The starting design was a 63-residue helical minibinder against Ran-binding protein 10 from Paenibacillus, with three helices contributing to its interface. All structures and outcomes here are computational predictions, untested by experiment.

Target sequence: MKKLSTLFLLSLILLFGFNQGVYAATVGDSLTFPEEGWNRYDDTDSHIQYEGDGWFKSTNGTFYNGSETLTNDNNEKFIKFNFTGTKIRLITTVSIWKTQNYTLSLDGIEYPYTQYNKRSAFQAISFEKTGLPQGEHTLIIKTNGAIGMDAFDIDGILKTYNPDIKNTPGQDTPKDIGRAILVVTMDTGLEKEFDLSMKEVNDFIAWYEAKQAGSGTASYAINKHKNNIGPFSSRNYYVIFNKILTFEVSEYSTK

Starting binder: SAEETKNEIIKAVEEEDDEKARAIFNEMRKKFSSRIVNAVEFALPPVEAYARKKREAEGGRRQ

Co-folded model of the target and the binder:
């Protein structure tokens, strides 16, 4: 059956028929080497934390670097690590033998995840997330059944699991410390001013630069914060990538 | 008993009864060590591919 060829052809048609992002490989595809802009890390990397009893290494030439870390019992287990960058792919075996009892959390947000697939494949993309803010991220997979890990593709580096990067005061990168006034000038000449943390400013810049490079969303939400007077539980200002002319960052000292 | 279970799974795969194959496999996970279960699981992809390819050839002749 030519379903893979048809899917690939349809992906190419979407690339040429729409002025949107580029797709090279998709979830379910075998990917035996990292694509340009990605770095591959092995399942044996010491930064990856495999929690629970019953993890073991399976060796075979079909795996990246000849091995996969896996478990096949029903006991609760976790895979935990941090990574830097803007994107990640999980490279795993997929098959009908994999459980569907997975929970994947990335930065505290749950995403659909499975290693189940009707057709077995080795070194397959089982999960992909792009367009993350540049920085350090935390990924947690919980399973109560069969799971394996073969490799990871990211545009940064693997780091030891540390969930407290979001919850520990002062755990931001040095450039994220402080505050600034961000002024965004629209292509009409309209200016909007925001009093933000440097982390929020850097996240905005990362979105803009990622979108300029061809990835990310066409709009971005800037939090107006609780300083706005009104009955609102939250308030965001959305800026449109193609309508931004310039932006200016003016750092200031807090006291 | 692990060899017998493997043969039952193979038969279900050859019959394209994925639900039955998964049910037998999941019972095997309860009875046997992860290493035994992994050995059986690793043997199955060639059987899956062969059964699928054989049926596609036969289905083409019938239709």

I'll label target residues as such; all others belong to the binder. Ile9 and Val13 of helix 1, Ala21 and Phe25 of helix 2, and Glu41, Leu44 and Glu48 of helix 3 gathered around Trp97 in a target loop. Ser34, Arg35 and Asn38, early in helix 3, lay against Phe56 on a target strand, while Arg29 and Val37 met target Asn72. Further along, Phe42 and Pro45 rested on target Phe122.

The first mutant was S34Q, and its predicted effect was much weaker binding. Ser34 had sat against target Phe56 and Asn72, and with glutamine there the binder could not be placed reliably. The longer side chain probably needed more room than this spot offered.

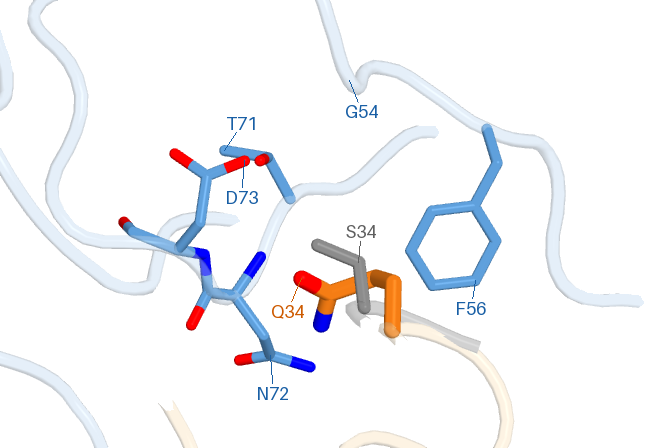
S34Q overlaid on the earlier pose, with the old side chain gray, the new one orange, and target residues including Phe56, Asn72 and Asp73 blue. Throughout, dashed lines are the polar contacts of just the one model drawn; the text follows the consensus of the predictions, so the two can differ.

R29K/N38G was computed to be detrimental to binding relative to the working design, still the starting sequence. Arg29 had leaned on target Asn72, while Asn38 touched target Phe56 and Leu70 and hydrogen-bonded to target Ser58. No dependable pose emerged. Lysine keeps the charge but lacks arginine's flat guanidinium group, and glycine removes a side chain and destabilizes helices, so either could have contributed.

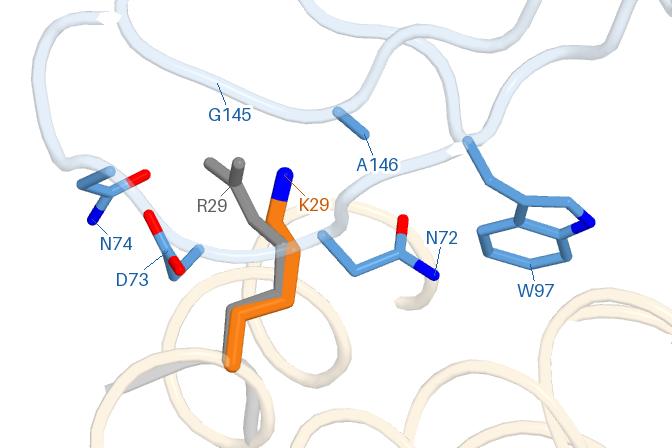
R29K overlaid on the earlier pose, near target Asn72, Asp73 and Asn74.

Swapped into the working design, R29V/V37G was predicted to impair binding severely. Both original residues had rested against target Asn72, and the mutant's placement was uncertain. Shortening both plausibly left that loop unsupported, although their effects could not be separated.

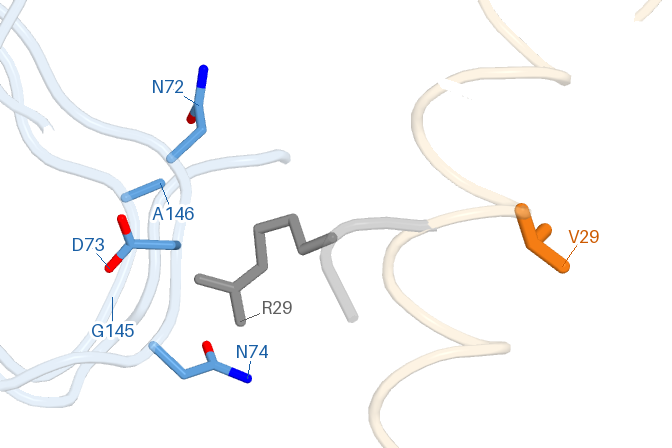
R29V on the earlier pose, beside target Asn72, Asn74 and Ala146.

F25H/F42N was predicted to reduce affinity. Phe25 had lain against target Trp97, and Phe42 against target Asn60 and Phe122. Making both positions more polar may have cost hydrophobic packing, but there was no trustworthy structure in which to check.

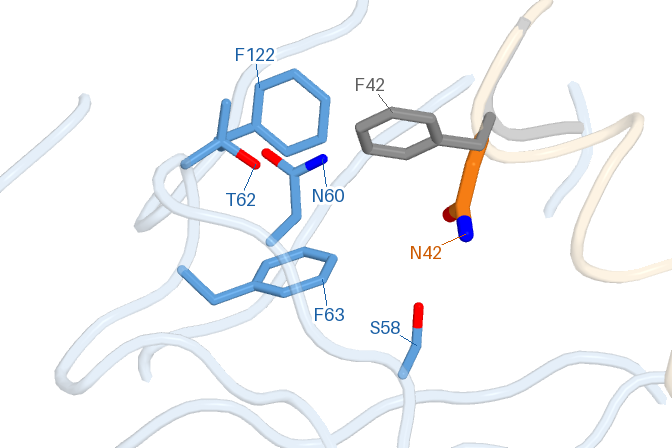
F42N on the earlier pose, with target Asn60, Phe63 and Phe122.

Carrying N38M/R52E, the binder formed a weaker predicted interaction than the working design. Arg52, late in helix 3, had been close to target Arg119, so reversing its charge looked favorable on paper. Methionine, however, could not reproduce the hydrogen bond from Asn38 to target Ser58. That loss may have outweighed any benefit, though the binding mode was unresolved.

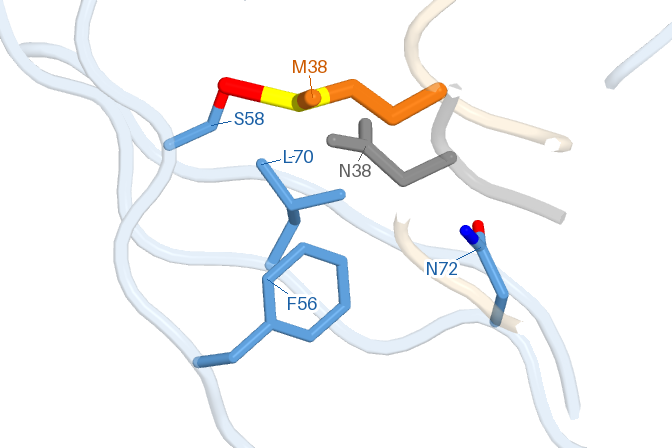
N38M beside target Phe56, Ser58 and Leu70.

The predicted effect of R29S alone was weaker binding. Arg29 had reached from helix 2 to target Asn72, and the serine mutant settled into no clear pose. Serine was probably too short to span that gap, which suggests that losing arginine also mattered in the earlier pairs.

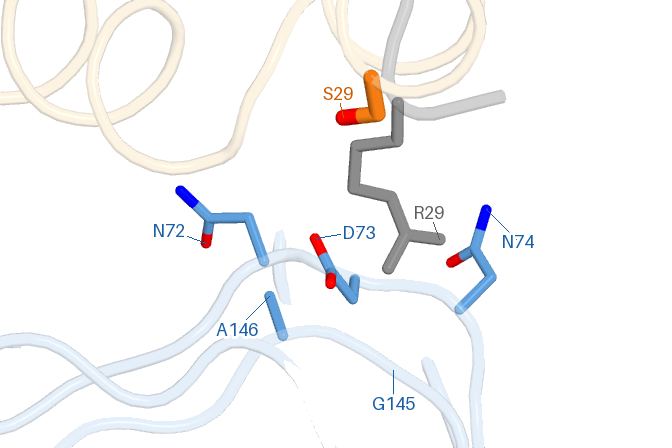
R29S with target Asn72, Asp73 and Asn74.

R29L/R52W was modelled as harmful to binding. It replaced the arginines touching target Asn72 and Arg119, respectively, and the new contacts could not be assigned. Leucine seems a poor partner for a polar loop, but the bulky tryptophan may have shared the blame.

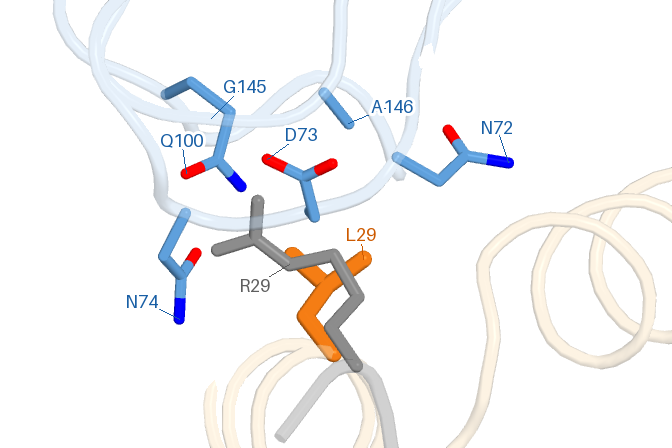
R29L near target Asn72, Asn74 and Gln100.

Introducing A21L/E56Q sharply impaired predicted binding. Ala21 had sat directly against target Trp97, whereas Glu56 in helix 3 only grazed target Arg119. No reliable complex resulted. My inference is that leucine crowded the tryptophan, though neither substitution was tried alone.

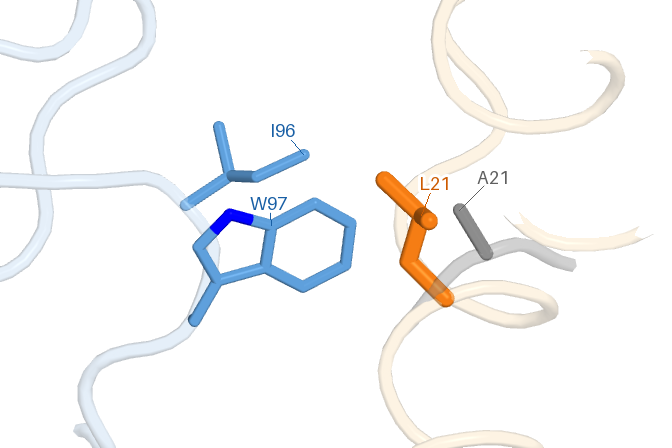
A21L overlaid on the earlier pose, next to target Ile96 and Trp97.

L44V was predicted to roughly preserve affinity. Valine touched target Trp97 as leucine had. Elsewhere, Arg29 gained a hydrogen bond to target Asn72 and contact with target Asp73 and Asn74, while the losses included Glu41's salt bridge to target Lys98 and Glu48's hydrogen bond to target Trp97. These shifts may have cancelled out, and Leu44 stayed.

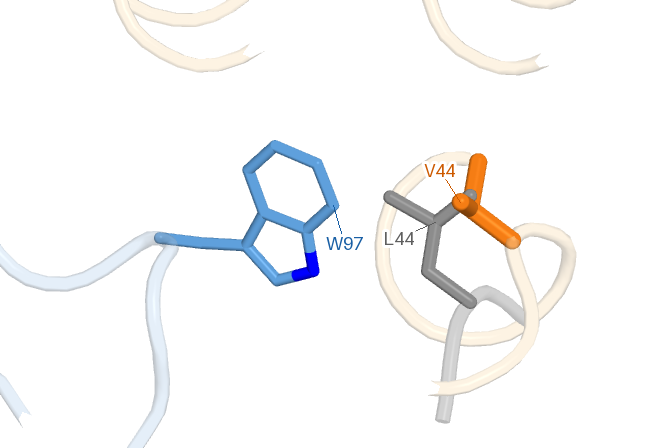
L44V beside target Trp97.

With A21Q/F25I, the modelled interaction was far weaker than the working design's. Both positions had bordered target Trp97, and the mutant could not be positioned with confidence. Enlarging the small residue while replacing the flat ring with a branched chain plausibly spoiled the fit around the indole.

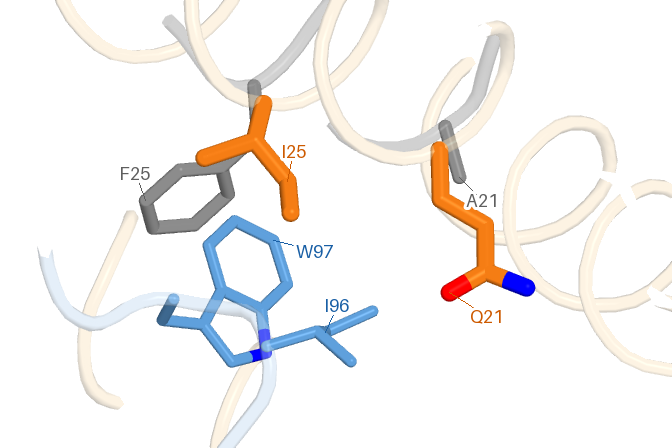
A21Q and F25I with target Ile96 and Trp97.

For F42M/R52G, the predicted effect was stronger binding. Met42 kept the contacts with target Asn60 and Phe122 and added target Phe63, perhaps because a flexible chain fitted better among the rings. Gly52 made no lasting contact, but removed a positive charge beside target Arg119. The pose shifted, costing Glu41 its salt bridge and Glu48 its hydrogen bonds to target Trp97 and Ser120. Either substitution could explain the net gain, and the pair became the working design.

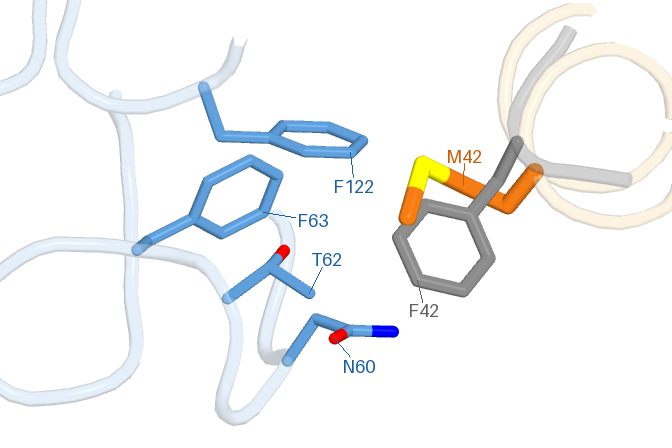
F42M among target Asn60, Phe63 and Phe122.

V13L/N26Q was computed to be beneficial for binding relative to that design. Leu13 maintained valine's contact with target Trp97 using a larger hydrophobic side chain. In helix 2, Asn26 had lacked a consistent partner, whereas glutamine, one methylene longer, hydrogen-bonded to the backbone of target Trp97. Arg29 gave up its own bond to that backbone and gained one to target Asn74. Both substitutions were carried forward, their separate contributions unknown.

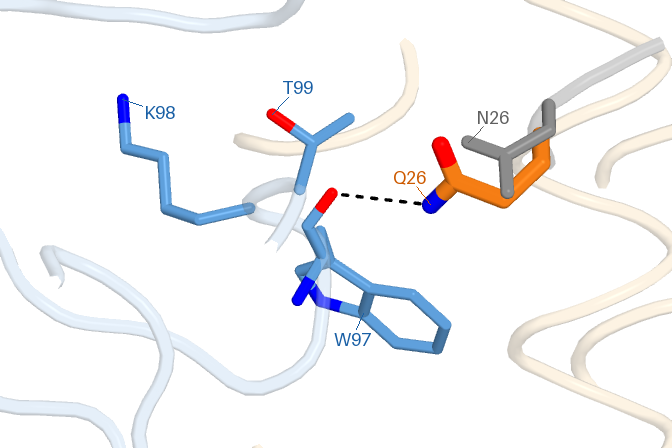
N26Q alongside target Trp97, Lys98 and Thr99.

Placed in this working design, N38L was computed to impair binding greatly. Asn38 had touched target Phe56 and hydrogen-bonded to target Ser58. Leucine contacted target Phe56 and Leu70 but offered the serine hydroxyl no partner, and Arg29's hydrogen bonds rearranged. Extra packing apparently could not replace the polar interaction, a reading that also fits the glycine and methionine mutants.

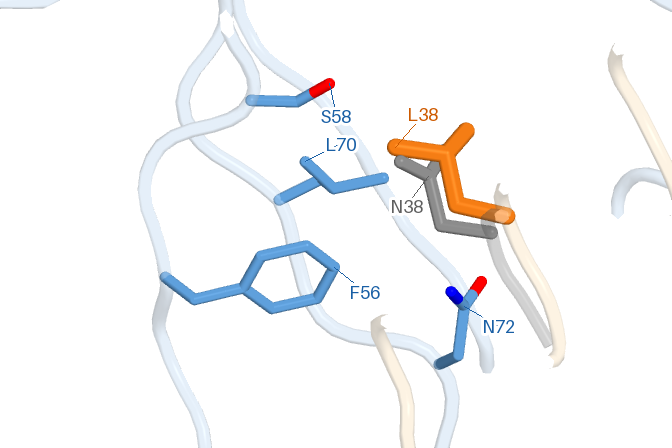
N38L with target Phe56, Ser58 and Leu70.

F25H, this time alone, was predicted to lower affinity. Histidine still lay against target Trp97, but hydrogen bonds from Gln26 to that residue's backbone and from Ser34 to target Asp73 disappeared. The larger, less polar phenyl ring probably made a better seat for the indole.

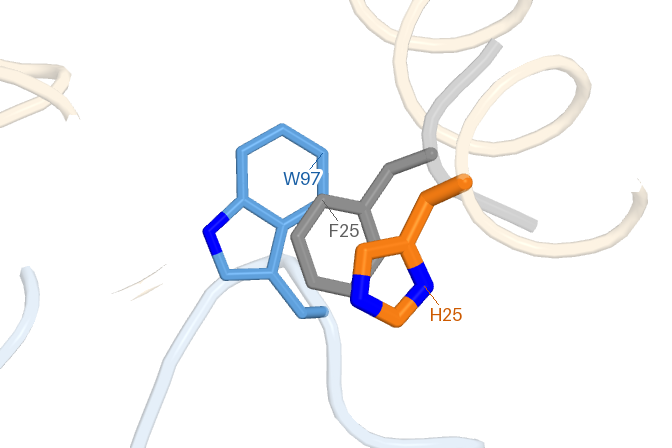
F25H next to target Trp97.

Carrying R22M/K30A in helix 2, the binder made a weaker predicted interaction. Arg22 had hydrogen-bonded to the backbone of target Ile96 and Lys98 and touched target Ile96 and Tyr116. Methionine merely lay against target Ile96 and Trp97, and Gln26 switched its bonding to target Thr99 and Gln100. Position 30 only brushed target Asn74 before and after, so losing arginine's hydrogen bonds is the likelier, though unproven, cause.

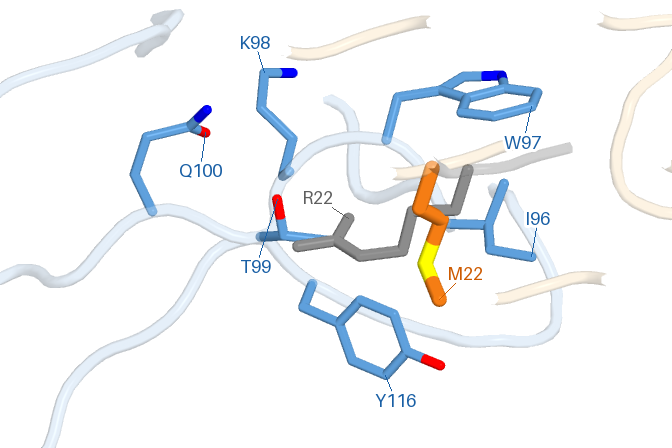
R22M near target Ile96, Trp97, Lys98 and Tyr116.

The expected effect of P45Y was much stronger binding. By this stage Pro45 no longer made steady contact with the target. Tyrosine fitted against target Ser95, Trp97, Ser120 and Phe122 and hydrogen-bonded to target Ser95, while Glu48 regained its bonds to target Trp97 and Ser120. A hydroxyl-bearing ring seems well matched to this mix of aromatics and serines, and removing proline may also have steadied helix 3. Tyr45 joined the working design.

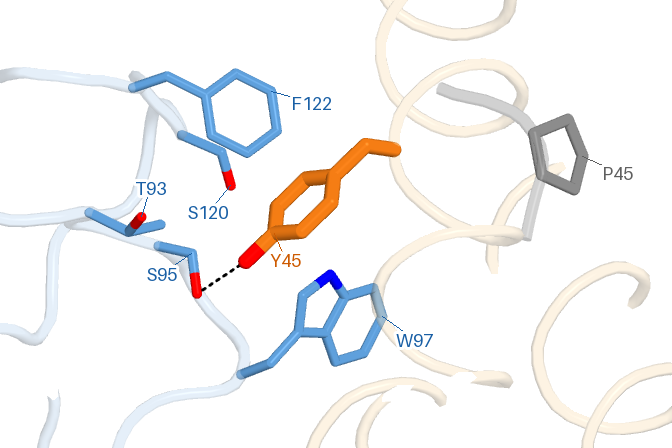
P45Y with the old binder overlaid on the new pose, among target Ser95, Trp97, Ser120 and Phe122.

R35V was predicted to be about neutral for binding. Arg35 now only skimmed target Phe56, and valine packed against it, while Arg29 lost contact with target Ala146. The added hydrophobic contact apparently counted for little, and arginine was retained.

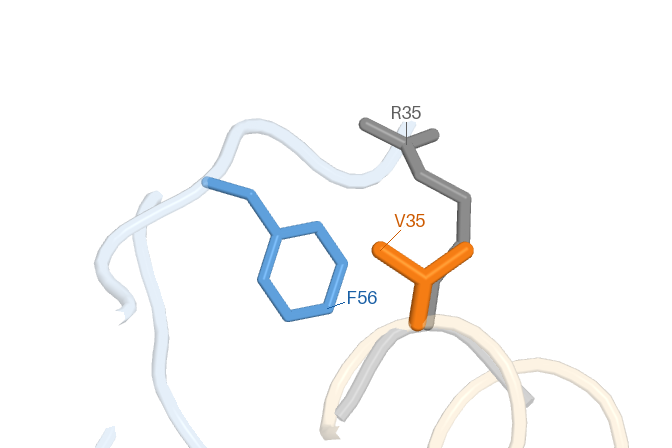
R35V beside target Phe56.

Swapping in S34V left predicted binding essentially unchanged. Valine kept the packing against target Phe56 and Asn72 but lost serine's hydrogen bonds to target Asn72 and Asp73. Taken with S34Q, this suggests that compactness mattered more here than hydrogen bonding. Ser34 stayed.

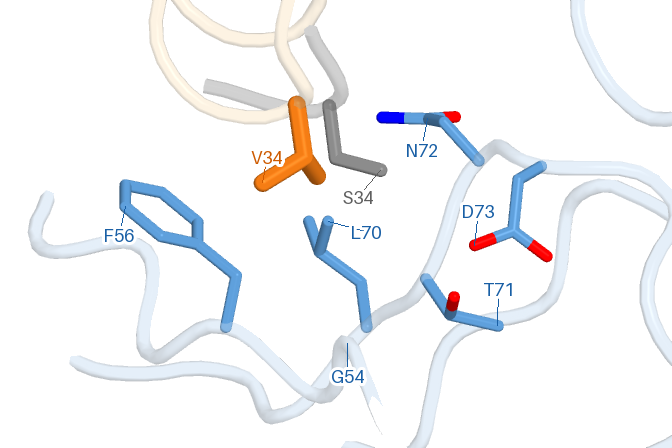
S34V with target Phe56, Asn72 and Asp73.

The best design overall was V13L/N26Q/F42M/P45Y/R52G, with a confidently modelled interface and far stronger predicted binding than the start.

Final binder: SAEETKNEIIKALEEEDDEKARAIFQEMRKKFSSRIVNAVEMALYPVEAYAGKKREAEGGRRQ

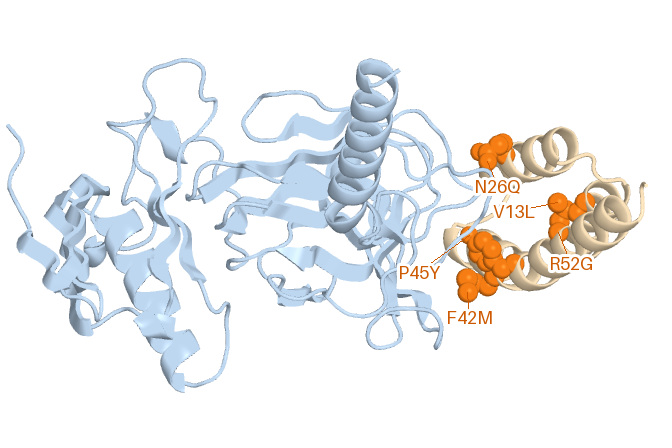
The whole final complex, with the target pale blue, the binder pale orange, and side chains that differ from the start as orange spheres.

For this target, the predictions favor a largely hydrophobic enclosure for target Trp97, built from Ile9, Leu13, a small Ala21, an aromatic Phe25 and leucine or valine at 44. Tyrosine at 45, the clearest single gain, extends that enclosure and bonds to target Ser95. Around it they favor polar side chains with the reach to hydrogen-bond: Arg22 and Gln26 to the backbone of the tryptophan's loop, Arg29 to the loop containing target Asn72, Asn38 to target Ser58, and Glu48 to target Trp97 and Ser120. Flexible Met42 and uncharged Gly52 were favored as a pair, as were Leu13 and Gln26. The predictions argue against a long side chain at 34, a hydrophobic one at 38, a polar ring at 25 or a short residue at 29 and, on evidence from paired substitutions only, against adding bulk at 21 or giving up Arg22.